User: An aspartate lies between a patch of small residues and a cluster of arginines on my target, a HEPN domain-containing protein. How does my 66-residue minibinder meet that site?

Target: MTFDWSEYLKLARELAGENGSSANEEARLRSSISRAYFAAYCVARKCLIDKGQGIPGGPKGHRYICNFLQESIFEEEKQAGEDLDRLRNRRNQADYDDFMRNLSAVVGDSLNRSVRVISWAQGSH

Starting binder: SKMERIEAAVEALKGMTPKQQVAALKQAAIEAGSNEFAQDLFIRAQKKVGLSSKQSDEFLEWLDDF

Reply: All structures and binding effects here are computed, not measured. That aspartate is the target's D109. Binder F42 and L60 rest against it and target A105, while binder N35 and Q39 meet the target's loop at N102. Binder S53 and D57 engage a polar region that includes target D83, R86 and R113.

Each trial mutates the parent, meaning the best design so far, and is compared with it. Residues numbered above 66 are always the target's.

User: What does Q46M+S53Q do?

Reply: The pair is predicted to be neutral, so the parent stays. On binder helix 3, M46 settles against target G108, D109 and N112, which Q46 only grazes. On helix 4, Q53 lies against target Q79 and D83 and hydrogen-bonds to them, but gives up the serine's bonds to R116 and R113. Gains and losses may cancel.

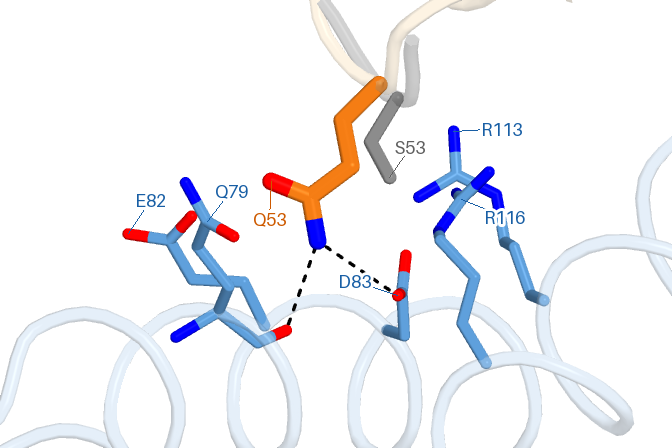
S53Q near target Q79, D83, R113 and R116, with the old side chain gray, the new one orange and target residues blue. These views use one predicted model apiece and draw its polar contacts as dashes; the discussion ignores those that don't recur across predictions.

User: And Q46N+D64W?

Reply: Computed binding is about unchanged, and neither mutation is kept. In the parent, Q46 brushes the target around D109, and D64 on helix 4 hydrogen-bonds to target N102. Neither replacement can be placed reliably, so contacts do not explain the result.

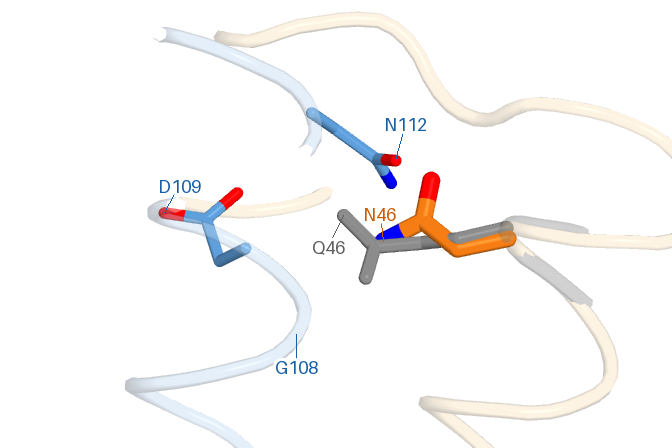
Q46N beside target G108, D109 and N112.

User: How about Q39V+L60F?

Reply: This is predicted to weaken binding and is dropped. Binder Q39 hydrogen-bonds to the backbone of target S104 and A105, which a valine side chain cannot do. Phenylalanine may also be too bulky where L60 meets A105 and D109. The new positions are uncertain, and either mutation could be responsible.

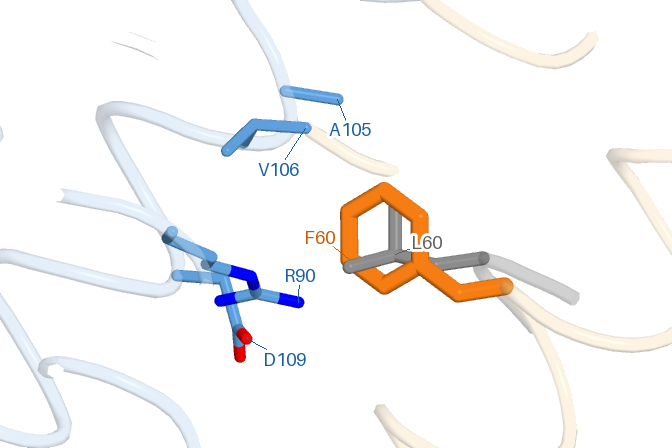
L60F among target R90, A105, V106 and D109.

User: What happens with Q39N+K47E?

Reply: Computed binding goes up, and this becomes the parent. The shorter N39 stays against target N102 and A105, keeps the bond to the A105 backbone, and hydrogen-bonds to N102 and S104. Elsewhere, binder S56 and D64 lose their hydrogen bonds, and L60 leaves A105.

Position 47, also on helix 3, has no lasting target contact before or after, though a negative charge could suit this arginine-rich site from a distance. The two contributions cannot be separated.

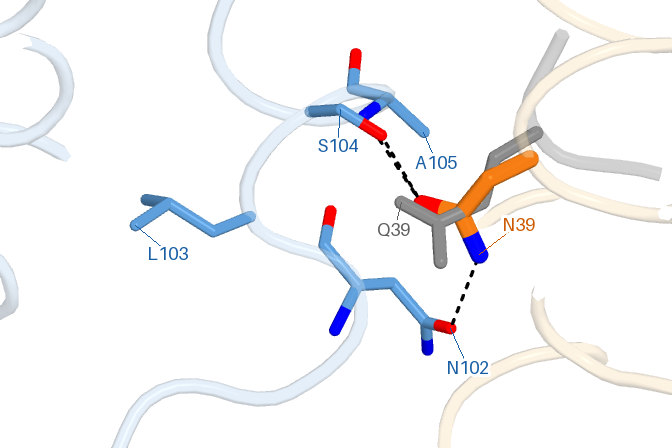
Q39N beside target N102, S104 and A105.

User: What about S53N+S56G?

Reply: It is predicted to be strongly deleterious, so the parent stands. Binder S53 hydrogen-bonds to target Q79, D83 and R116, and through its backbone to R113, while S56 only skims D109 and R113. The new arrangement is unresolved. Asparagine might disturb that network, or flexible glycine might destabilize helix 4.

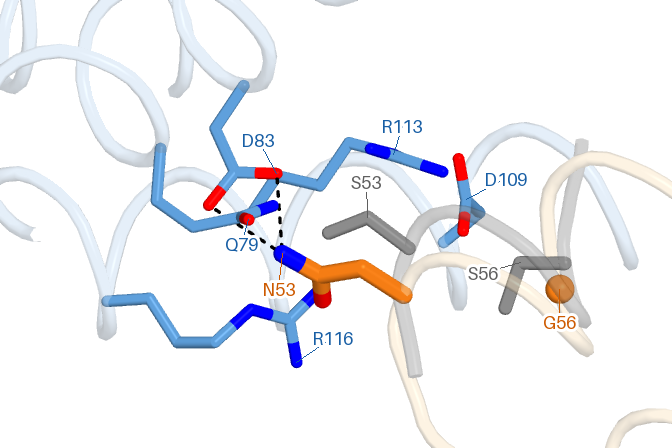
S53N+S56G with target Q79, D83, D109, R113 and R116.

User: And Q46M alone?

Reply: Q46M is predicted to boost binding and is carried forward. In this parent, Q46 hydrogen-bonds to target N112. Methionine trades that for close contact with G108, D109 and N112, and binder S56 regains its bond to D109. Since G108 has no side chain, it plausibly leaves a shallow surface that a flexible, nonpolar group can cover.

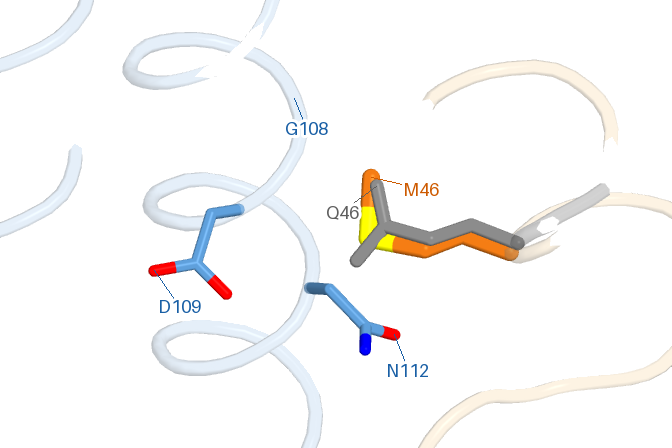
Q46M beside target G108, D109 and N112.

User: What comes of F42M+S53R?

Reply: Computed binding goes down sharply, and the pair is discarded. The binder loses both the ring lying on target A105 and D109 and the serine within the polar network. Neither new side chain has a dependable placement, but arginine could be repelled by target R113 and R116, and methionine may replace a flat ring poorly.

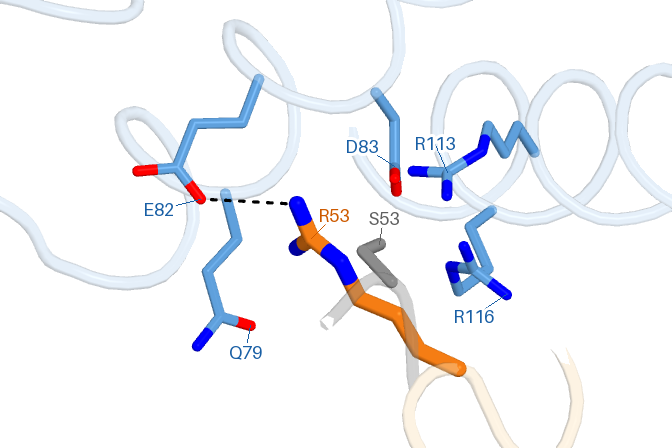
S53R near target Q79, D83, R113 and R116.

User: How does S53Q+E61D fare?

Reply: The pair is predicted to strengthen binding and joins the parent. Q53 hydrogen-bonds to target D83 and the Q79 backbone, giving up the serine's links to R113 and R116. Further along helix 4, D61 forms a salt bridge with target R86, which E61 hardly meets.

Binder D64 also gains a salt bridge to R90, and the F66 backbone bonds to R101, while M46 leaves N112 and S56 loses its bond to D109. Better charge pairing may outweigh the losses, though this trial isolates neither mutation.

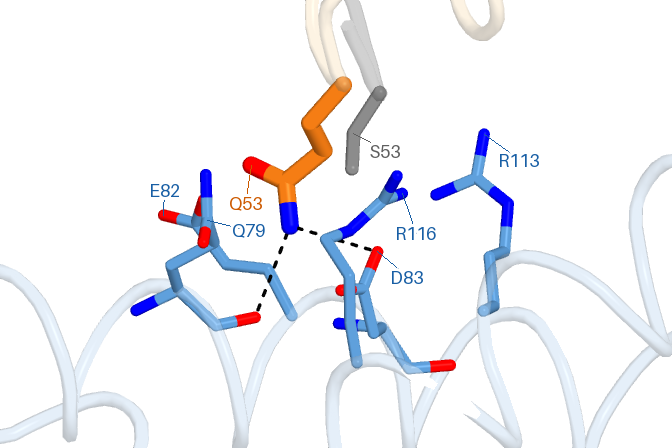
S53Q among target Q79, E82, D83, R113 and R116.

User: What does N39Q+Q53S do?

Reply: Restoring these starting residues is predicted to diminish binding, so N39 and Q53 stay. Q39 bonds to the target backbone from L103 to A105, S53 recovers its old network, and binder M46, L51 and S56 gain contacts. However, the D64 bridge to target R90 and the F66 bond to R101 disappear. Added hydrogen bonds need not improve a design, perhaps because they come at the expense of other interactions.

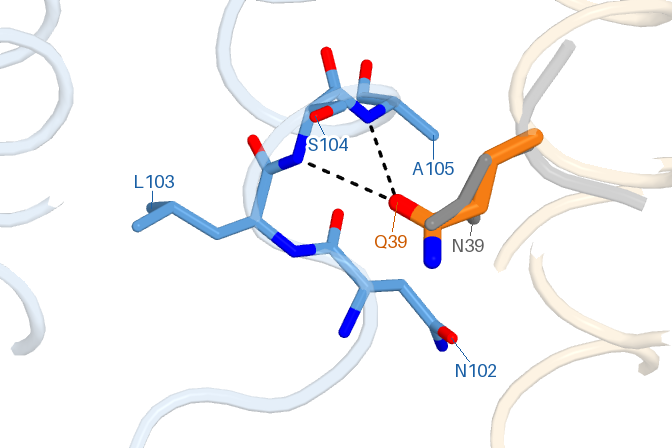
N39Q beside target N102, L103, S104 and A105.

User: And R44N+L60I?

Reply: This is predicted to be beneficial, and both are kept. Where L60 leans on target D109, the branched I60 leans on A105, arguably a better partner for a nonpolar group. Binder D57 also nestles against R86. Position 44 on helix 3 makes no stable target contact either way, but removing its positive charge might contribute.

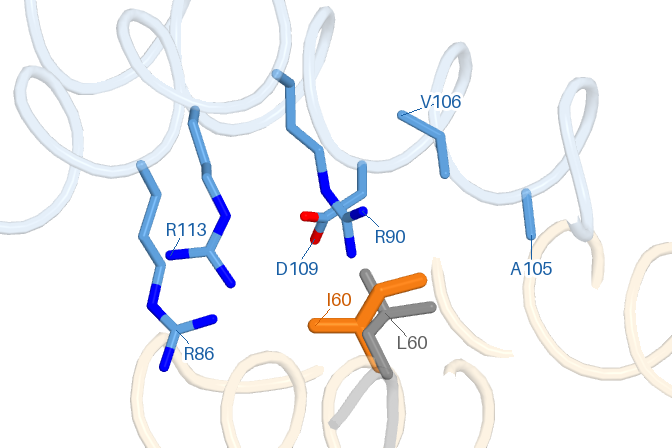
L60I with target R86, A105, V106 and D109.

User: What about F42N+D64E?

Reply: The combination is predicted to be very harmful and is set aside. In the parent, F42 covers target A105 and D109, while D64 bridges to R90 and bonds through its backbone to R101. The variant's geometry is unclear. A small polar asparagine probably sacrifices the ring's coverage, and the longer glutamate may misalign the bridge.

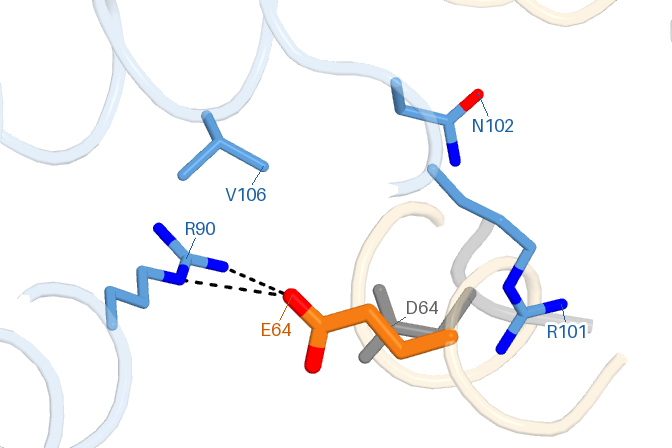
D64E near target R90, R101 and N102.

User: What does Q53S do by itself?

Reply: It is predicted to weaken binding greatly, so Q53 remains. Serine hydrogen-bonds to target Q79, D83 and R116, but lacks the snug contact that glutamine makes with them in this parent. Binder D57 also loses its close fit against R86, although I60 picks up V106. Glutamine's extra reach and surface seem to matter in this background.

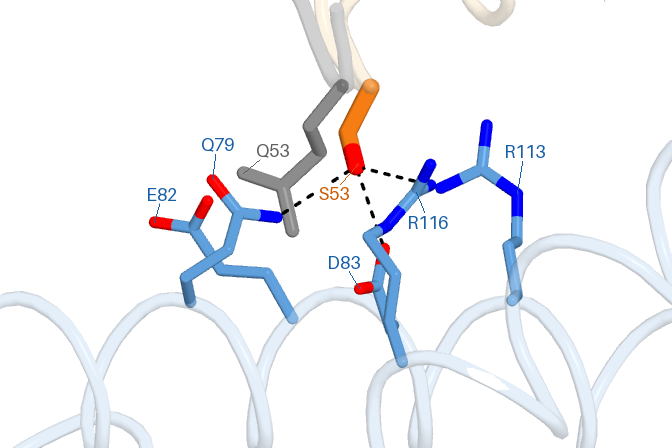
Q53S beside target Q79, D83 and R116.

User: And D64Q?

Reply: Computed binding goes down steeply, and the parent keeps D64. Glutamine retains the backbone bond to target R101 and adds a hydrogen bond to N102, but being uncharged, it loses the salt bridge to R90. Binder M46 also loosens from D109, and D57 from R86. This single mutation suggests that the negative charge is valuable here.

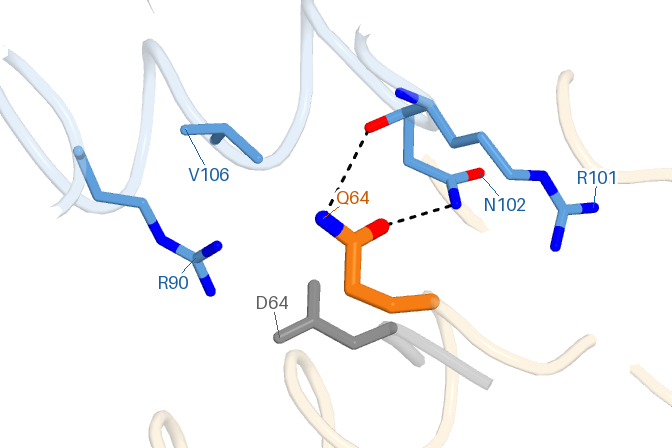
D64Q among target R90, R101, N102 and V106.

User: How about N39M?

Reply: N39M is predicted to diminish binding severely and is not kept. Binder N39 tucks against target N102 and A105 and hydrogen-bonds to S104. Where methionine would sit is uncertain, but it is longer and has no amide, so this spot probably favors a compact polar group.

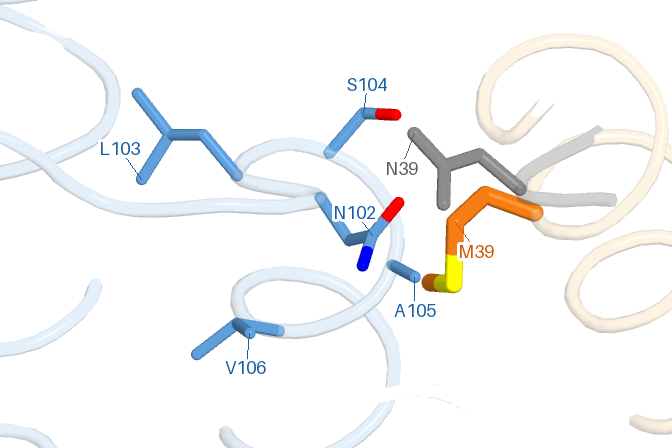
N39M laid onto the parent's pose, beside target N102, S104 and A105.

User: What happens with F66Y?

Reply: It is predicted to be deleterious, leaving the parent unchanged. At the binder's tail, F66 has only a glancing contact with target R101 in this parent, whereas Y66 hydrogen-bonds to it through the backbone. That apparent gain does not account for the decline.

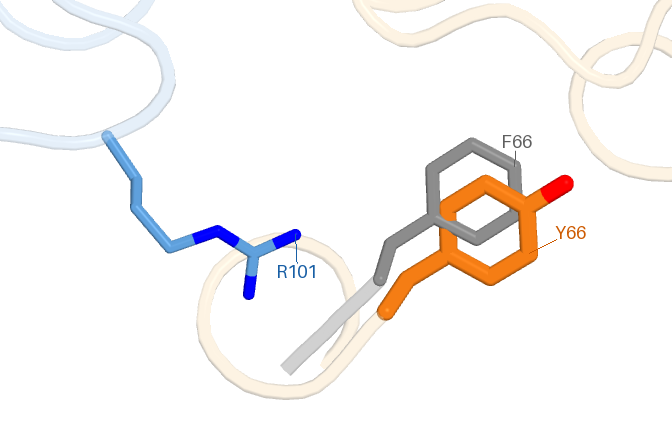
F66Y beside target R101.

User: And F42Y+E58D?

Reply: The pair is predicted to be helpful and becomes the parent. Y42 keeps the ring against target A105 and D109 and adds a hydrogen bond to D109, as suits a hydroxyl beside a carboxylate. Position 58 on helix 4 has no persistent target contact with either acid. The tyrosine offers a plausible explanation, but its effect is not separated from that of E58D.

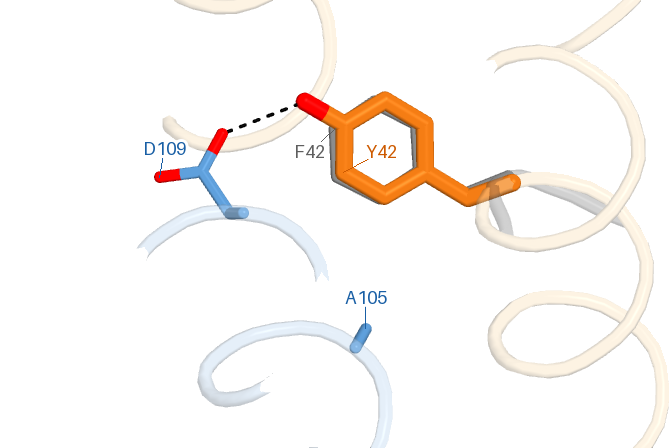
F42Y beside target A105 and D109.

User: What does S1N+D65E do?

Reply: Computed binding goes down, and both are dropped. Position 1, at the binder's N-terminus, makes no steady contact in either form, and position 65 on helix 4 only brushes target R101 before and after. The contacts offer no explanation.

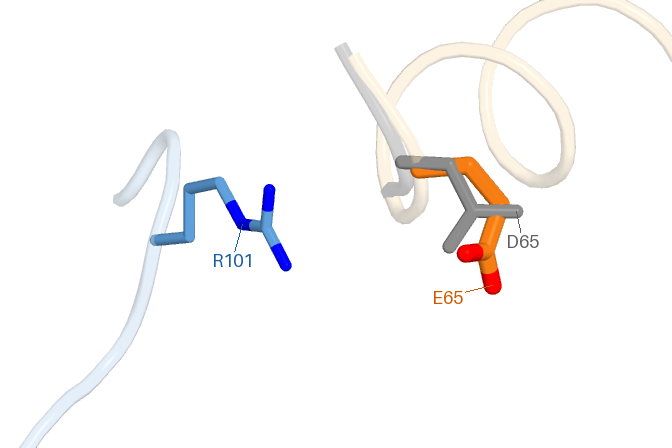
D65E near target R101.

User: Which design is best overall, and what does this target want?

Reply: The best carries Q39N+F42Y+R44N+Q46M+K47E+S53Q+E58D+L60I+E61D. It is predicted to bind far better than the start, with a confidently modelled interface.

Its sequence: SKMERIEAAVEALKGMTPKQQVAALKQAAIEAGSNEFANDLYINAMEKVGLSQKQSDDFIDWLDDF

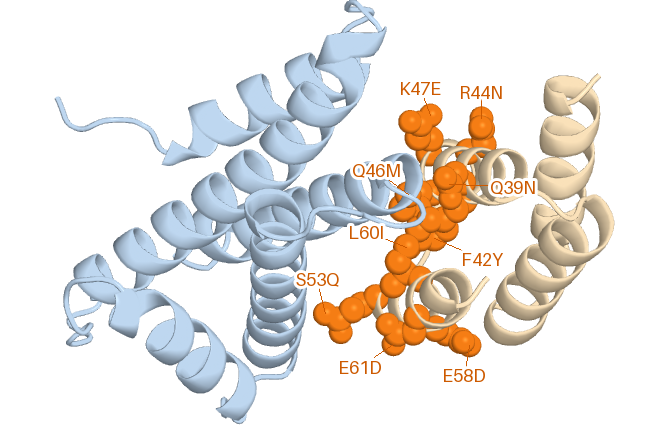
The whole final complex, with the target pale blue, the binder pale orange and side chains that differ from the start as orange spheres.

At the center, the predictions favor covering target A105, G108 and D109 with an aromatic ring at binder position 42, methionine at 46 and an aliphatic residue at 60, alongside the unchanged I43. Tyrosine at 42 also gives D109 a hydrogen-bond partner.

On either side, they favor amides of suitable length: asparagine at 39 for target N102 and S104, and glutamine at 53 for Q79, D83 and R116. Along helix 4, they favor acids facing the target's arginines, with D57 paired to R86 and R113, D61 to R86, and D64 to R90.

They disfavor methionine at 39, a return to serine at 53, uncharged glutamine at 64 and tyrosine at 66. Removing the ring at 42 or placing asparagine or arginine at 53 also looks costly, though that evidence comes only from paired mutations. These preferences appear to depend on context, since Q46M+S53Q is predicted to be neutral in the starting design, yet each residue is favored in a later parent.